Designing a minibinder against a universal stress protein

The starting design is a minibinder of 63 residues that lays two helices, joined by a loop, against a universal stress protein from Sporomusaceae. All structures and binding outcomes here are computed predictions, with no experiment behind them.

Target sequence: MLTSKVMVAYDGSTYSKVALEWALALQERLGVTVDVVTVLPPIGNLFMYADYPMDMTSVRESQKEGMVKSMELLLAECADKGRKVETHILEGHIVDTLIEHSVASGAELIVSGTRGAGGFEGLLIGSVAQKLVAYSKVPVLVVK

Starting design: DKKKEIYLEMKEYLEKQIKELAELIESGFFENFPEEKEEAKKFYRNTKRQSEKLLKELKESAQ

In silico complex, binder last:
């Protein structure tokens, strides 16, 4: 167990950065691969009420470009410290996509922060973390 | 040796996190928020289950 791959649910928040540091500590001690995964939610949900067609391809490409640049910076920072990570930018329902990817990629652990970038003030635990611990088929470590 | 180090570090962290969550649930923090209290209890049970599974697997790998 924990000899192959650890997956990090990453959204750039302080909480997901703490999750990444735990995964990197596991890499240092166990030699596991770290897979940093970001999920872009369905963009169509924002535009379902639009009265006229929008170019969703252009909006989605702009989001992807921003995330690619963010991941390139993350990779460079890890490389400067001798740390190796894989990165994936996926699209879909956040929790379902994270769980599906964890199984498909052979991840042995998902590491997640207690909250994400879009969390409410006043809640201690984000909905993604709650659903991961409830429904993941792979063990989940939630950190803060 | 490194496997034992990370097992003990993670065990200490997770036991403290679970204890703090249980204390918050029992503390009256949710006195006027019964729905939030029930969600916190569900998270507590699920997080405890996931943590125990992970620690068991780490302990076995460290031996």
């Amino acid at each position: 167990m924990l000899t192959s791959k650890v997956m990090v649910a990453y959204d750039g928040s302080t909480y997901s950065k703490v999750a990444l540091e735990w995964a990197l500590a596991l890499q240092e001690r166990l030699g596991v691969t770290v897979d940093v995964v970001t999920v872009l939610p369905p963009i169509g949900n924002l535009f379902m009420y639009a009265d006229y067609p929008m170019d969703m391809t252009s909006v989605r490409e702009s989001q992807k470009e921003g995330m690619v640049k963010s991941m390139e910076l993350l990779l460079a920072e890890c490389a400067d410290k001798g740390r190796k990570v894989e990165t994936h930018i996926l699209e879909g329902h956040i929790v379902d996509t994270l769980i599906e990817h964890s199984v498909a990629s052979g991840a042995e652990l998902i590491v997640s922060g207690t909250r994400g970038a879009g969390g409410f003030e006043g809640l201690l635990i984000g909905s993604v973390a709650q659903k991961l611990v409830a429904y993941s088929k792979v063990p989940v470590l939630v950190v803060k | 040796d490194k496997k034992k180090e990370i097992y003990l570090e993670m065990k200490e962290y997770l036991e403290k996190q679970i204890k703090e969550l249980a204390e918050l649930i029992e503390s009256g923090f949710f006195e006027n928020f019964p729905e939030e209290k029930e969600e916190a209890k569900k998270f507590y049970r699920n997080t405890k289950r996931q943590s125990e599974k992970l620690l068991k697997e780490l302990k076995e790998s460290a031996q």

In the binder's first helix, I6, M10, Y13 and L14 cover a largely hydrophobic surface that includes target W22, L26, L30, L141 and V143. Binder E9 forms a salt bridge with target R29, while binder Y13 and Q17 hydrogen bond to the target backbone at K144 and V142, respectively. In the second helix, F43 rests against target I125, Q130 and V133, Q50 hydrogen bonds to the backbone of target V133 and V140, and L54 lies on target L109 and L141.

Candidate 1. The S61L variant is assessed first, and its predicted binding is much stronger than that of the starting design. Serine 61, near the end of the binder's second helix, hydrogen bonds to the backbone of target M1. Leucine gives up that bond and settles against target L2 and L30. Elsewhere, binder F43 gains contact with target V142, and binder I6 loses contact with target L30. Covering exposed leucines is probably worth more than a hydrogen bond to a chain end, where water competes readily. S61L is kept, and this candidate becomes the current lead.

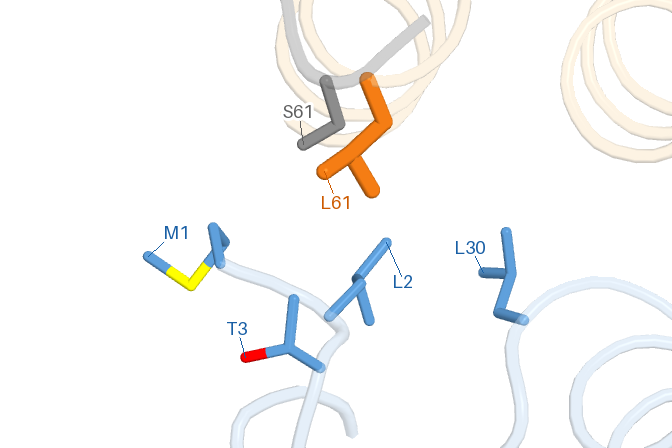
The S61L swap, with the old side chain in gray, the new one in orange, and target M1, L2, T3 and L30 in blue. These views use one predicted model apiece and draw its polar contacts as dashes; the text follows the consensus of the predictions, so the two can differ.

Candidate 2. As modelled, Q17E makes little difference to binding. In the first helix, the glutamine's hydrogen bond to the backbone of target V142 gives way to packing and a salt bridge between the glutamate and target K144. Binder E20 loses its own salt bridge to that lysine, while binder E5 gains one with target R29. The lysine has in effect changed partners, and the gains and losses appear to cancel. The current lead keeps Q17.

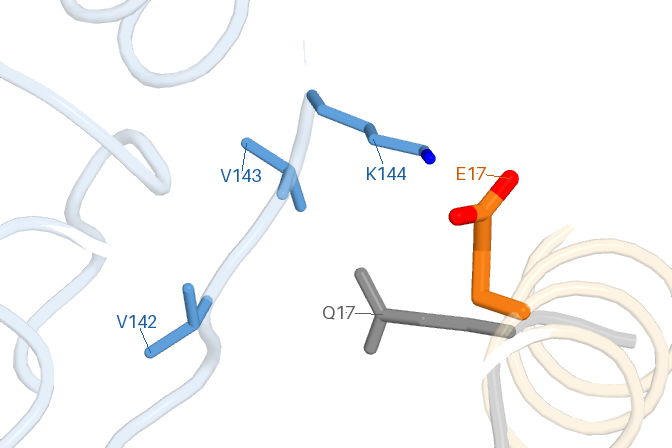
The Q17E swap beside target V142, V143 and K144.

Candidate 3. L14T/S51N is predicted to make the design a far more potent binder. Leucine 14 in the first helix packs against target L141, which the smaller threonine only grazes. Serine 51 in the second helix has no lasting contact with the target, and asparagine just reaches the same L141. Binder I6 also picks up target A25. These modest changes do not explain so large a gain, and neither swap can be credited alone. Both pass into the current lead.

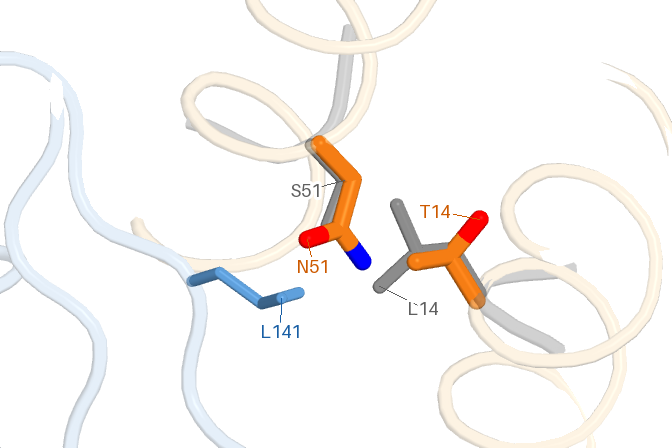
The L14T/S51N swaps with target L141.

Candidate 4. Y13M/F43Y is evaluated for its effect on binding, and the prediction is strongly unfavorable. In the current lead, Y13 lies against target W22 and V143 and hydrogen bonds to the backbone of K144, while F43 fits among target I125, A129, Q130 and V133. The candidate cannot be placed reliably on the target, so its new contacts are unknown. Methionine lacks the tyrosine's ring and hydroxyl, and tyrosine at 43 brings a hydroxyl to a mostly nonpolar site. Either change, or both, could be responsible, and neither is kept.

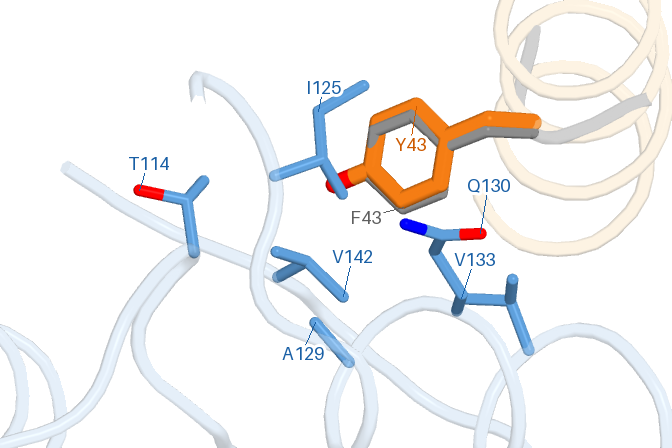
The F43Y swap, laid onto the earlier design's pose, among target T114, I125, A129, Q130, V133 and V142.

Candidate 5. Of the current lead and the D1S variant, neither is predicted to be the better binder. The binder's first residue makes no sustained contact with the target as aspartate or as serine, which is presumably why removing its charge matters little. D1 stays.

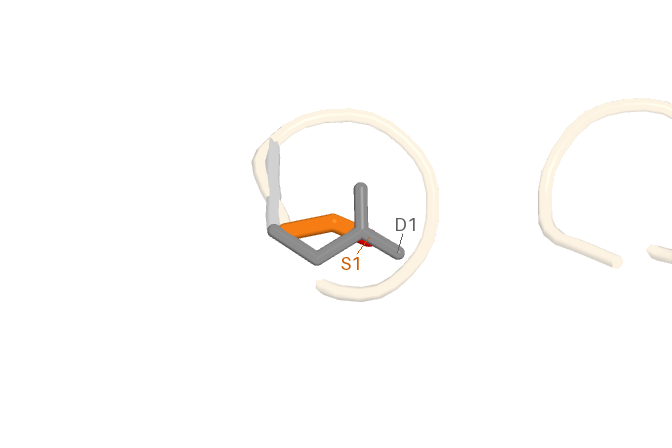
The D1S swap, with no target residue near enough to be drawn.

Candidate 6. Q50I greatly weakens predicted binding. From the second helix, glutamine 50 both packs against target V133 and V140 and hydrogen bonds to their backbone. With isoleucine, no dependable bound arrangement emerges. Although the neighboring valines make the site look hydrophobic, their backbone groups are polar, and a short, branched hydrocarbon cannot satisfy them. The loss of those hydrogen bonds is a likely cause, and Q50 is retained.

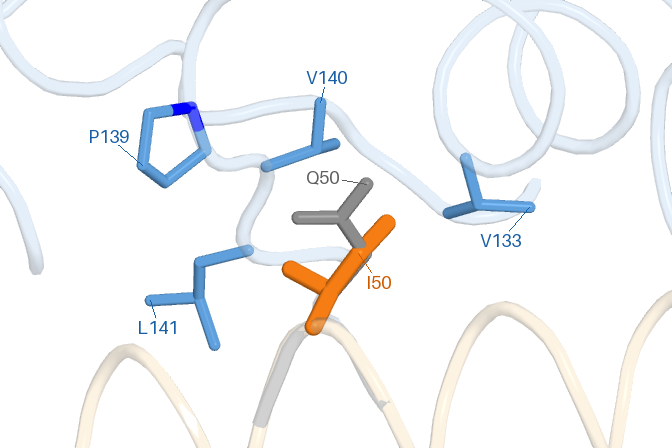
The Q50I swap, laid onto the earlier design's pose, with target V133, P139, V140 and L141.

Candidate 7. The variant assessed here is F29L, and its computed binding is on par with that of the current lead. Position 29 lies in the loop between the binder's helices, where neither side chain holds a contact with the target. Binder E57 gains a hydrogen bond to the backbone of target M1, with no evident benefit. The swap is set aside.

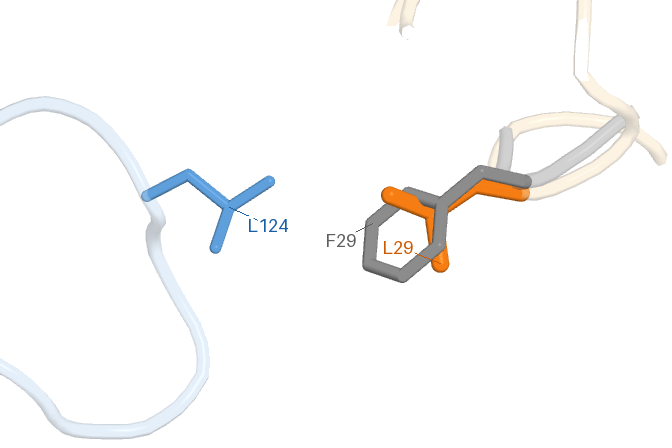
The F29L swap near target L124.

Candidate 8. In the prediction, R49L is a non-event for binding. Arginine 49 in the second helix only brushes target V133 in the current lead, and leucine makes no persistent contact at all. Unlike its neighbor Q50, this position seems to lie at the margin of the interface. R49 remains.

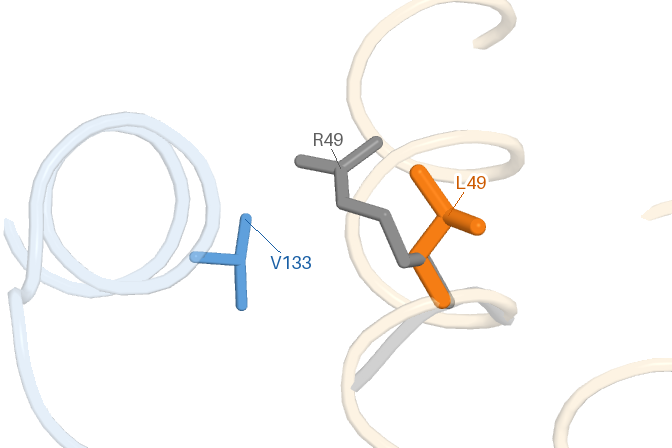
The R49L swap beside target V133.

Candidate 9. L61F is expected to render the binder less potent. Leucine 61 sits on target L2 and L30, whereas phenylalanine keeps L30 but trades L2 for M1 and T3. In the binder's first helix, K2, K3 and I6 lose contact with target R29, L30 and A25, respectively, although I6 gains L30. Binder R49 and Q50 add hydrogen bonds to the target backbone at A134 and S136. The larger ring may shift this end of the binder, and of serine, leucine and phenylalanine, only the favored leucine packs against target L2. The current lead keeps L61.

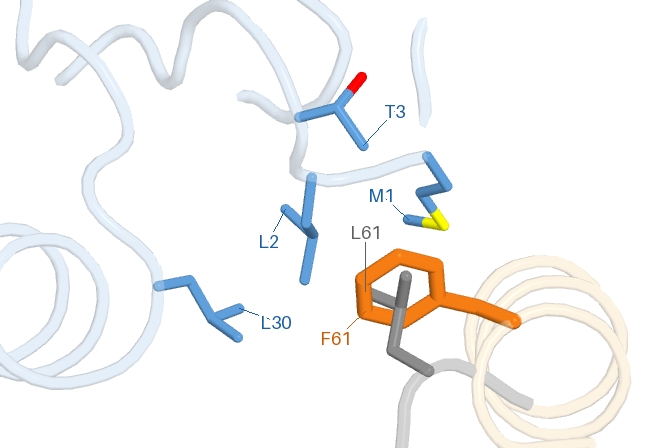
The L61F swap with target M1, L2, T3 and L30.

Candidate 10. For Q17I/F43P, the computed verdict on binding is very unfavorable. In the current lead, Q17 hydrogen bonds to the backbone of target V142, and F43 covers target I125, A129, Q130 and V133. The candidate has no trustworthy placement. An isoleucine side chain cannot make that hydrogen bond, and proline both removes the aromatic ring and tends to disrupt a helix. Their effects cannot be separated, and both swaps are dropped.

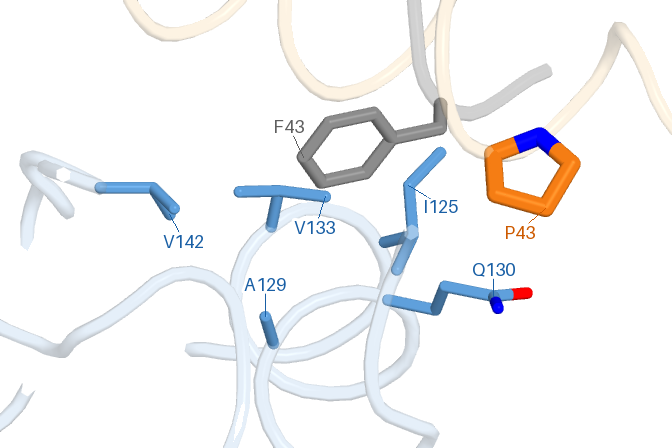
The F43P swap, laid onto the earlier design's pose, among target I125, A129, Q130, V133 and V142.

Candidate 11. Between the current lead and the Y13R variant, the better predicted binder is the current lead, by a wide margin. Tyrosine 13 packs with target W22 and V143 and bonds to the backbone of K144, while the arginine variant finds no convincing position on the target. Arginine can donate hydrogen bonds, but its flexible, charged side chain is probably a poor substitute for a ring on this nonpolar surface. Loss of the ring may also have contributed in candidate 4. Y13 stays.

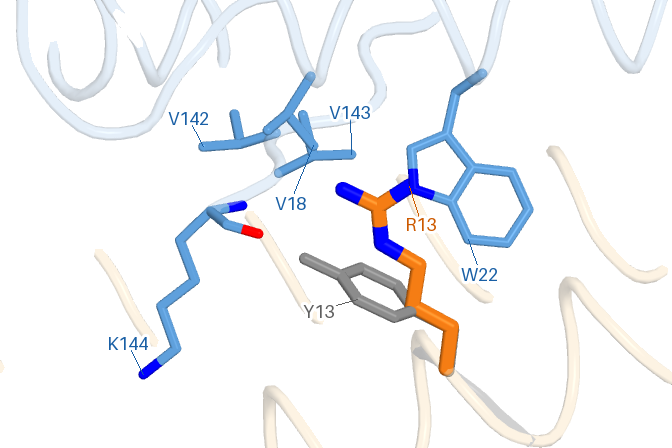
The Y13R swap, laid onto the earlier design's pose, with target V18, W22, V142, V143 and K144.

Candidate 12. F43W sharply weakens modelled binding. Tryptophan keeps the phenylalanine's contacts with target I125, Q130 and V133, but loses A129 and reaches V142. Binder I6 also leaves target A25, and binder E20 loses its salt bridge with target K144. Aromatic character alone is apparently not enough, and the bulkier ring may fit the site poorly enough to disturb the other helix. F43 is retained.

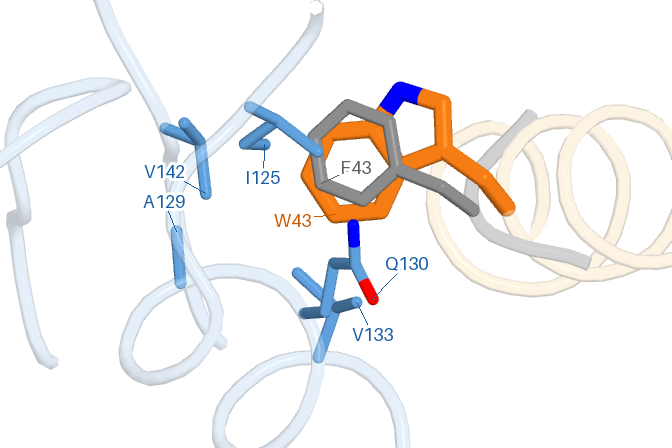
The F43W swap among target I125, A129, Q130, V133 and V142.

Candidate 13. With F29M, predicted binding is about level with that of the current lead. Methionine, like phenylalanine, forms no stable contact with the target from this loop position. Binder I6 loses contact with target A25 at little apparent cost, which suggests that the same loss is not the main problem in candidates 9 and 12. The swap is not carried forward.

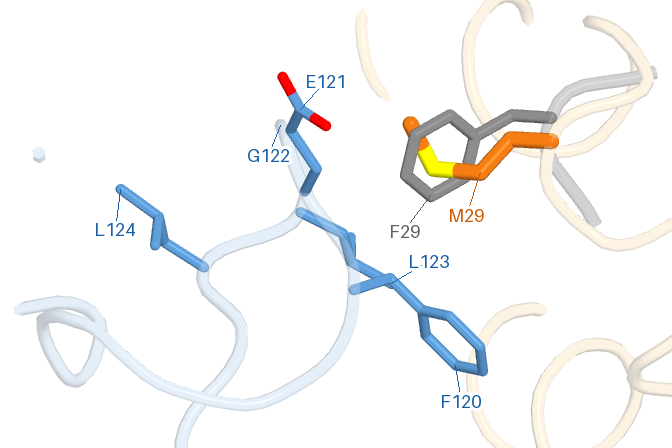
The F29M swap near target F120, E121, G122, L123 and L124.

Candidate 14. By the prediction, M10V is a gain for binding. Methionine 10 in the first helix stretches across target W22, L26 and L141. Valine contacts only W22, while binder I6 regains target L30. A compact side chain may let the helix seat more comfortably, and it has less freedom to lose on binding, though the contacts alone do not establish the reason. M10V joins the current lead.

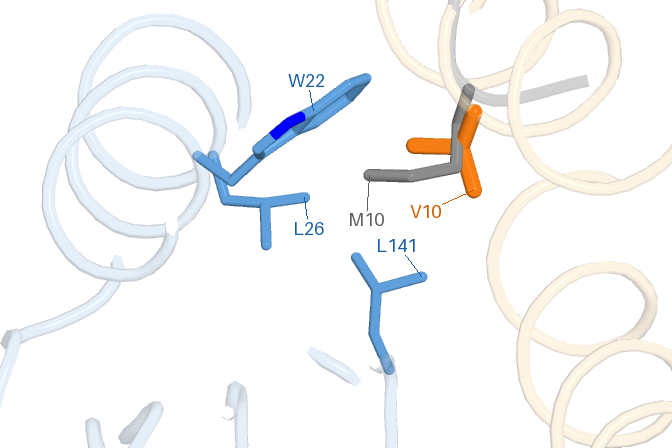
The M10V swap with target W22, L26 and L141.

Candidate 15. F29Y leaves the binder neither more nor less potent in the computed comparison. The loop phenylalanine now just skims target L123, and tyrosine makes an equally faint contact with target G122. The added hydroxyl seems to find nothing useful to do, so F29 remains.

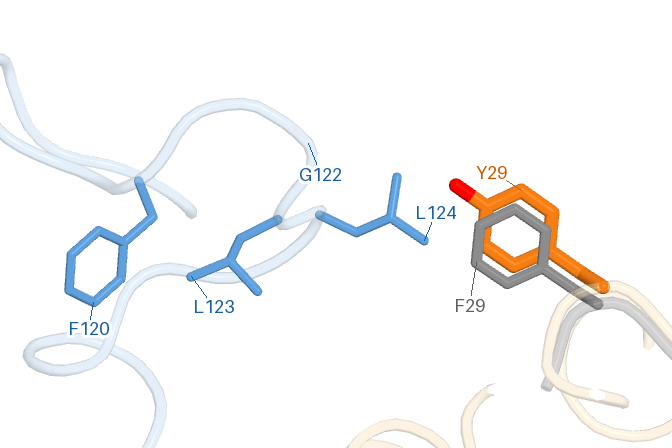
The F29Y swap near target F120, G122, L123 and L124.

Candidate 16. A40L is evaluated, and its predicted effect on binding is neutral. Neither alanine nor leucine at this position in the second helix keeps in contact with the target. Extra hydrophobic bulk presumably earns nothing without a surface to cover, and the current lead is unchanged.

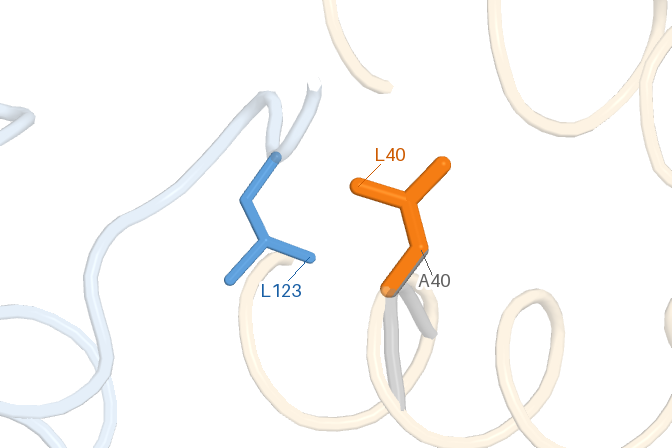
The A40L swap near target L123.

The best design overall is candidate 14, which carries M10V/L14T/S51N/S61L. It is predicted to bind far better than the starting design, and its interface is modelled with confidence.

Final design: DKKKEIYLEVKEYTEKQIKELAELIESGFFENFPEEKEEAKKFYRNTKRQNEKLLKELKELAQ

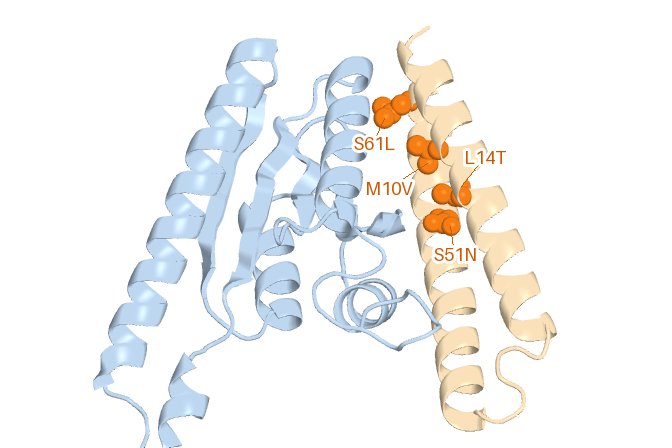
The whole final complex, with the target in pale blue, the binder in pale orange, and the side chains that differ from the start as orange spheres.

For this target, the predictions favor a binder that combines closely fitted hydrophobic packing with hydrogen bonds to the target's backbone. Binder positions 13, 43 and 50 appear to carry the interface: tyrosine at 13 against target W22 and V143, phenylalanine at 43 among target I125, A129, Q130 and V133, and glutamine at 50 bonding to the backbone of target V133 and V140. Leucine is preferred at binder position 61, over target L2 and L30, and valine is preferred to methionine at 10, beside target W22. Threonine at 14 and asparagine at 51 are favored as a pair, and position 17 accepts glutamine or glutamate.

The predictions argue against enlarging a side chain that already fits, as in F43W and L61F, against replacing the ring at 13 with arginine, and against exchanging the amide at 50 for isoleucine. The swaps tried at binder positions 1, 29, 40 and 49, which have little or no contact with the target, offer no predicted advantage.